The target is a DUF2203 family protein from Actinomycetota, possibly a single domain of it.

Target sequence: MDSDPVDRYFSVEQARAALPDIVEQAERLIDLRWRLADAQFDLQHAEAPDSSVPEAKALEARVHDIVEGFTQQGLQVKGVAPLLLDFPAQVEGREGLLCWLEREPDLAYWHPVELGFMGRRPIPD

Starting minibinder: PRRRRFRERIEASASVQRALSQLIRDGRGDEEAFERVVREKARQTDDEEDLRVIFHFKLFYRLLAEFR

All structures and binding outcomes here are computed predictions, and none has been measured in an assay.

The first trial makes the changes p.Glu48Gln/p.Leu64Phe in the starting binder, our initial working design. Glu48, in helix 3, sits near the like-charged target Glu47, while loop residue Leu64 touches target Gly79. Predicted binding is weaker than that of the working design. Gln48 removes the like-charge pairing and Phe64 spreads over target Val77 to Val80, but helix 1 loses contact with target Ile30, Pro82 and Met118. Those distant losses may outweigh the local gains.

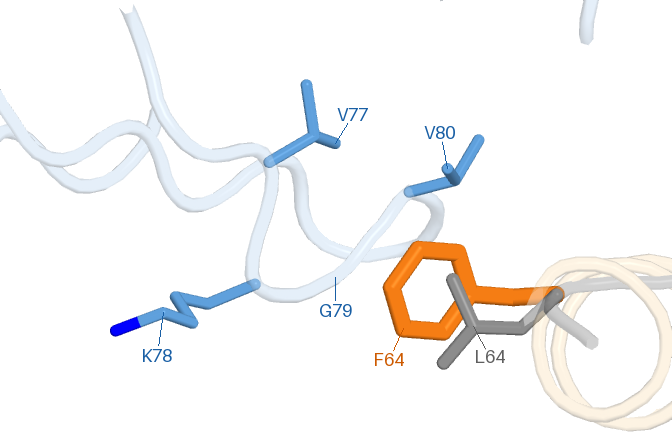
p.Leu64Phe beside target Val77 to Val80, with the old side chain gray, the new one orange and target residues blue. In every panel, a dashed line is a polar contact in that particular model; the description keeps to bonds found in a majority of the models.

Next is p.Ser21Trp/p.Arg52Tyr. Ser21, in helix 1, touches target Pro82; Arg52, in helix 3, lies against target Phe41 and forms salt bridges with Asp38 and Asp42. The prediction is greatly impaired binding. No reliable pose emerges. Tyrosine cannot replace those salt bridges, and tryptophan may not fit where serine did, so either could be responsible.

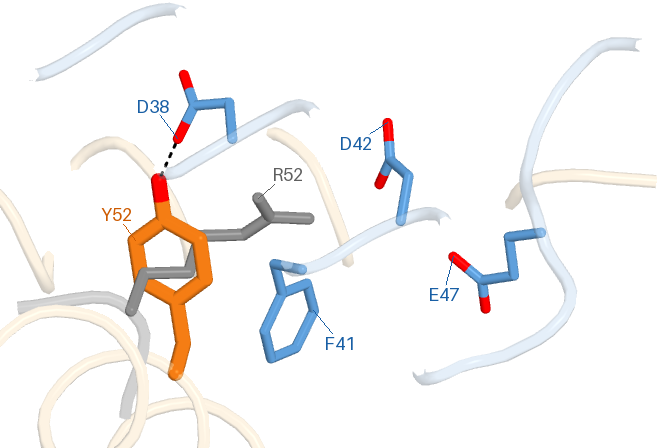
p.Arg52Tyr with target Asp38, Phe41, Asp42 and Glu47.

In p.Ile24Phe/p.Leu64Ile, the original Ile24 of helix 1 only grazes target Ala81, and Leu64 touches target Gly79. This variant is modelled as a weaker binder. Phe24 brushes target Phe117 and Met118, and Ile64 adds target Lys78, but binder Phe6 and Ser21 lose their hold on target Ile30, Trp34 and Pro82. Marginal new contacts seem a poor trade for established ones.

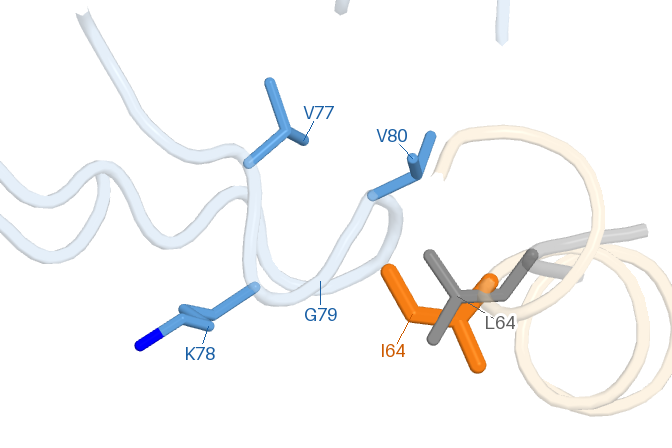
p.Leu64Ile with target Val77, Lys78, Gly79 and Val80.

Now take p.Arg9Met/p.Leu63Phe. Arg9, in helix 1, rests on target Trp34 and pairs with Asp38, while Leu63, in helix 3, hardly reaches target Glu60. By prediction, this variant may well bind less tightly than the working design. Phe63 finds target Val63, His64 and Val80, but Met9 holds nothing consistently. The binder shifts, gaining target Arg103 while losing Ile30, Pro82 and Phe117. The missing salt bridge is a plausible cause, though the larger ring could also displace the binder.

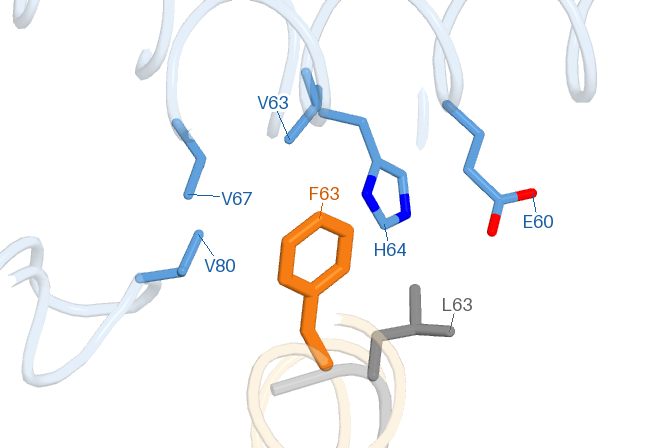
p.Leu63Phe among target Glu60, Val63, His64, Val67 and Val80.

The changes p.Phe55Val/p.His56Phe alter neighbours in helix 3. Phe55 covers target Ala37, Gln40, Phe41 and Gln44; His56 hydrogen-bonds to target Arg33 and lies against Trp34 and Ala37. Computed binding is far weaker than the working design's. The complex cannot be placed with confidence. Valine offers much less surface and phenylalanine lacks histidine's ring nitrogens, so packing and hydrogen bonding probably suffer together.

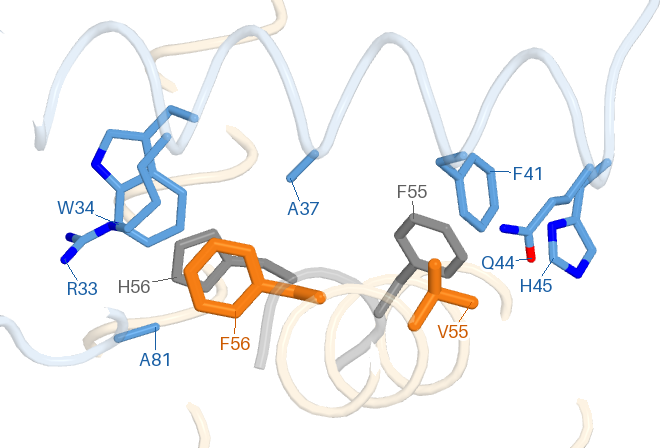
p.Phe55Val/p.His56Phe near target Arg33, Trp34, Ala37, Phe41 and Gln44.

Also in helix 3 is p.Glu48Ile/p.Leu59Tyr. Glu48 neighbours target Glu47, and Leu59 touches target Ala37 and Gln40. The model reports impaired binding. Ile48 meets target Phe41, and Tyr59 trades target Ala37 for Leu36. Binder Ile24 gains target Phe117, but Phe6 and Ser21 again lose their partners. The bulkier tyrosine may disturb how the helices sit, although its effect is not isolated.

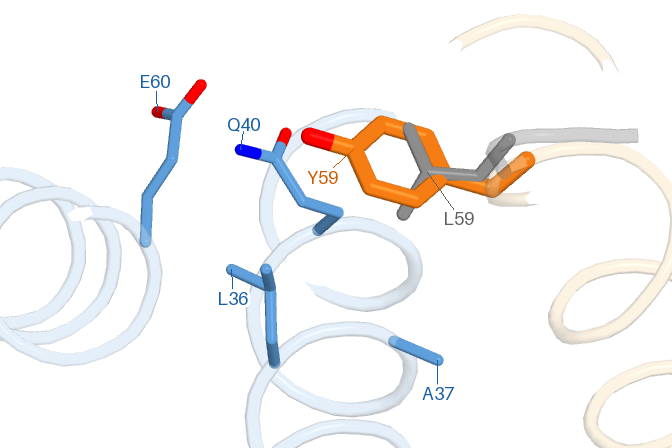
p.Leu59Tyr with target Leu36, Ala37, Gln40 and Glu60.

With p.Glu48Leu/p.Glu66Leu, both replaced glutamates lie near target acids: Glu48 by Glu47, and loop residue Glu66 by Glu60. The variant is predicted to be a much weaker binder. It has no dependable pose, and the contacts do not explain why, since removing like charges would ordinarily help.

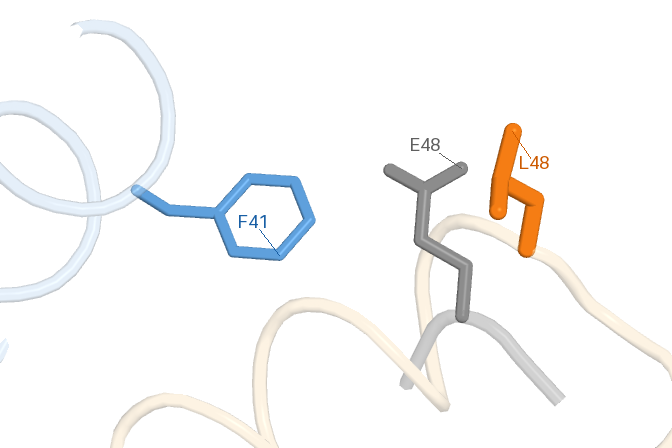
p.Glu48Leu beside target Phe41.

Back in helix 1, p.Arg25Leu/p.Asp26Val replaces residues touching target Phe117 and Met118, respectively. The computed result is tighter binding than the working design's. Leu25 keeps target Phe117 and adds Pro82 and Leu101, while Val26 stays on Met118. This patch is hydrophobic, so nonpolar side chains probably cover it without the cost of stripping water from charges. The credit belongs to the pair, and both changes enter the working design.

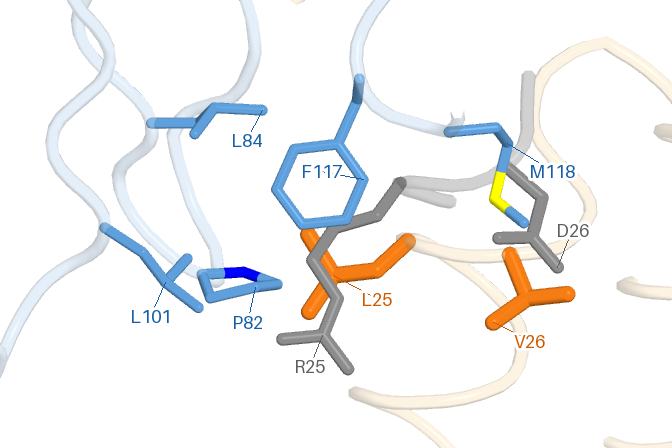
p.Arg25Leu/p.Asp26Val against target Pro82, Leu84, Leu101, Phe117 and Met118.

The single change p.Phe55Trp enlarges the ring lying on target Ala37, Gln40, Phe41, Gln44 and, in this design, His45. Predicted binding is weaker. Trp55 hydrogen-bonds to the backbone of target Ala37 and keeps most of the packing, though not His45, while binder Phe6 picks up target Arg103. The site seems to suit phenylalanine's shape, and an extra hydrogen bond does not compensate.

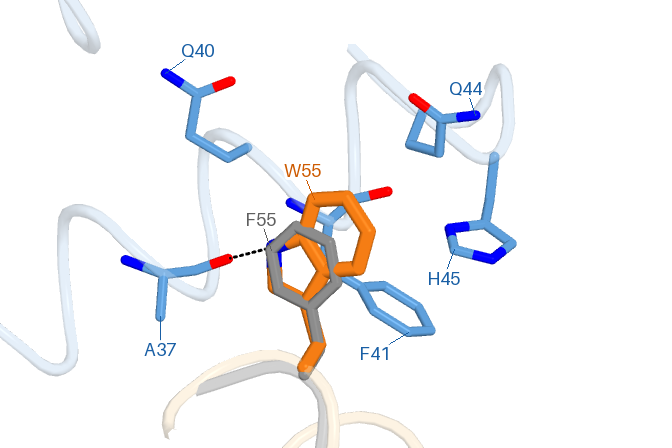
p.Phe55Trp with target Ala37, Gln40, Phe41, Gln44 and His45.

For p.Leu64Tyr, the outgoing loop leucine now touches target Lys78 and Gly79. The model gives improved binding. Tyr64 lies instead against target Val63, Val67 and Val80. The swap changes both packing and polarity, and this trial cannot say which matters. Tyr64 joins the working design.

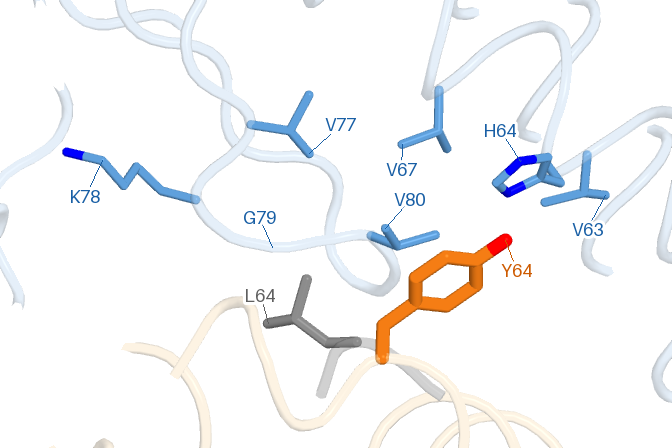
p.Leu64Tyr among target Val63, Val67, Lys78, Gly79 and Val80.

Then p.Tyr64Gln replaces the ring resting on those target valines. The variant is predicted to be about as effective a binder. Gln64 has no lasting target contact, while binder Phe67 picks up target Val63 and binder Glu66 approaches target Glu60. Tyrosine's packing therefore looks dispensable, perhaps because Phe67 partly fills in. The working design keeps Tyr64.

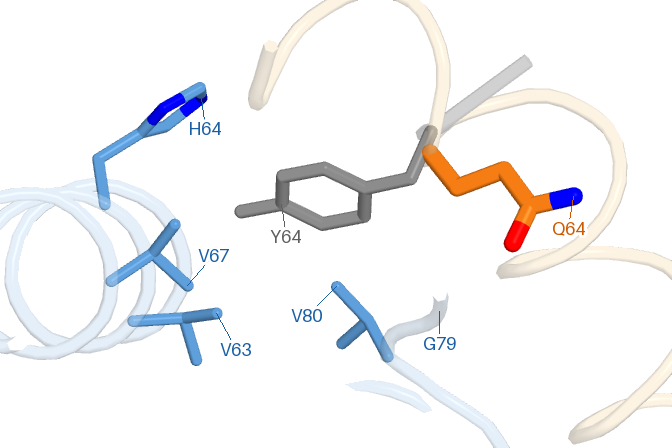
p.Tyr64Gln near target Val63, His64, Val67, Gly79 and Val80.

In p.Phe6Tyr/p.Tyr64Arg, Phe6 of helix 1 starts out against target Ile30 and Trp34, and Tyr64 against the same valines. This variant may well bind as tightly as the working design, going by the prediction. Tyr6 keeps the packing and hydrogen-bonds to target Glu102, while Arg64 finds no regular partner. Binder Phe67 again gains target Val63, and binder Arg28 loses a hydrogen bond to the backbone of target Lys78. Position 64 appears tolerant of polar residues. Neither change is kept.

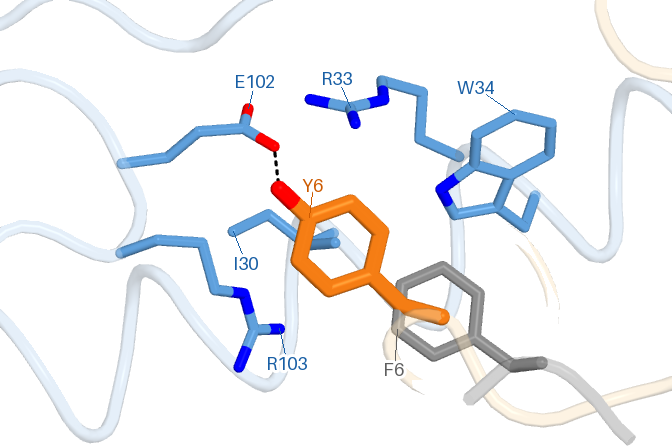
p.Phe6Tyr near target Ile30, Trp34 and Glu102, with the old binder overlaid on the new pose.

The pair p.Arg9Leu/p.Phe55Leu replaces the arginine on target Trp34 and Asp38 and the ring on target Ala37, Gln40 and Phe41. Modelled binding is far weaker. No trustworthy pose is found. Leucine supplies neither a charge nor a flat aromatic face, and either loss could matter, in line with the earlier trials at these positions.

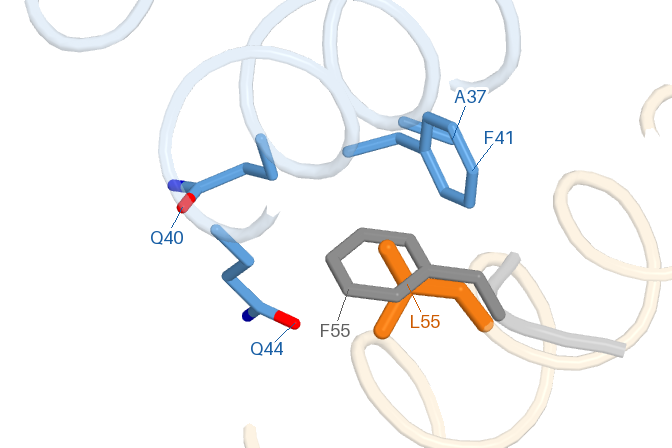
p.Phe55Leu with target Ala37, Gln40, Phe41 and Gln44.

With p.Phe6Leu/p.Phe67Leu, the outgoing Phe6 touches target Ile30 and Trp34, and loop residue Phe67 touches target Val67, Val77, Lys78 and Val80. The prediction is improved binding. Leu6 retains only target Trp34, Leu67 settles along target Val77 to Gly79, and binder Ile10 gains target Arg103. Smaller side chains near the binder's ends may let it seat better, though the contacts give no clear explanation. Both changes are carried forward.

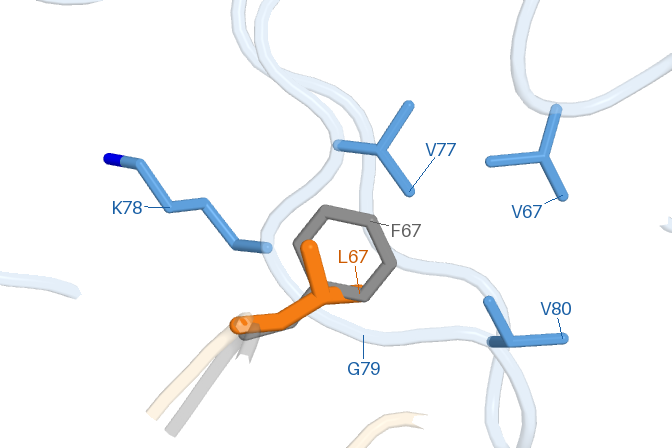
p.Phe67Leu with target Val67 and Val77 to Val80.

Next comes p.Ser21Glu/p.His56Phe. Ser21 touches target Pro82, and His56 hydrogen-bonds to target Arg33 while lying on Trp34 and Ala37. This variant is computed to be a weaker binder. Glu21 keeps target Pro82 and forms a salt bridge with Arg103, but also nears the like-charged Glu102, and binder Ile10 loses target Arg103. Phe56 adds target Ala81 but lacks the hydrogen bond. That loss or the mixed charges around Glu21 could account for the result.

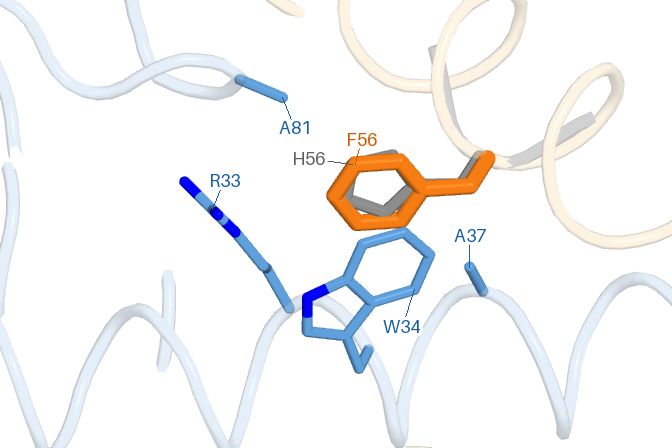
p.His56Phe with target Arg33, Trp34, Ala37 and Ala81.

In p.Arg4Lys/p.His56Tyr, loop residue Arg4 has no persistent target contact, while His56 sits against target Arg33, Trp34 and Ala37. By prediction, the variant may well bind far less tightly. Its pose is unresolved. Because the Arg4 change is conservative and off the interface, Tyr56 is the likelier cause, perhaps being too long to reproduce histidine's hydrogen bond.

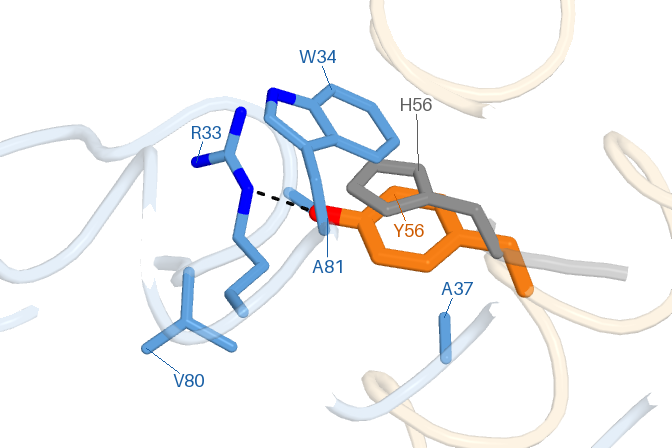
p.His56Tyr with target Arg33, Trp34, Ala37, Val80 and Ala81.

The best design overall carries p.Phe6Leu/p.Arg25Leu/p.Asp26Val/p.Leu64Tyr/p.Phe67Leu. It is predicted to bind far better than the start, with a confidently modelled interface.

Final sequence: PRRRRLRERIEASASVQRALSQLILVGRGDEEAFERVVREKARQTDDEEDLRVIFHFKLFYRLYAELR

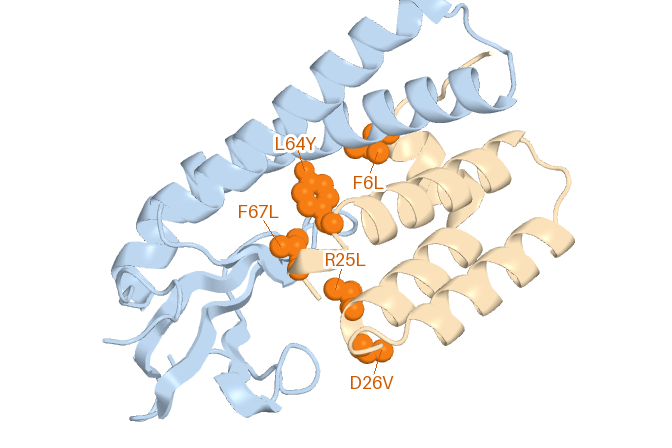
The final complex, with the target pale blue, the binder pale orange and side chains that differ from the start as orange spheres.

The predictions favor keeping the binder's helix 3 against the target helix running from Arg33 to Gln44. That means Arg52 for target Asp38 and Asp42, Phe55 over target Phe41, and His56 hydrogen-bonded to target Arg33. Binder Val53, Phe57, Leu59 and Phe60 supply the surrounding nonpolar packing. In helix 1, they favor Arg9 at target Trp34 and Asp38, a small residue at 21, and aliphatic side chains at 25 and 26 for the patch around target Phe117 and Met118. Leucines at 6 and 67 do well together, while 64 accepts tyrosine, glutamine or arginine.

They argue against resizing Phe55, replacing His56 with a larger ring, giving up the arginine salt bridges, or removing Glu48 just because it neighbours a target acid. Most of those warnings come from paired changes, so only the one against Trp55 rests on an isolated test.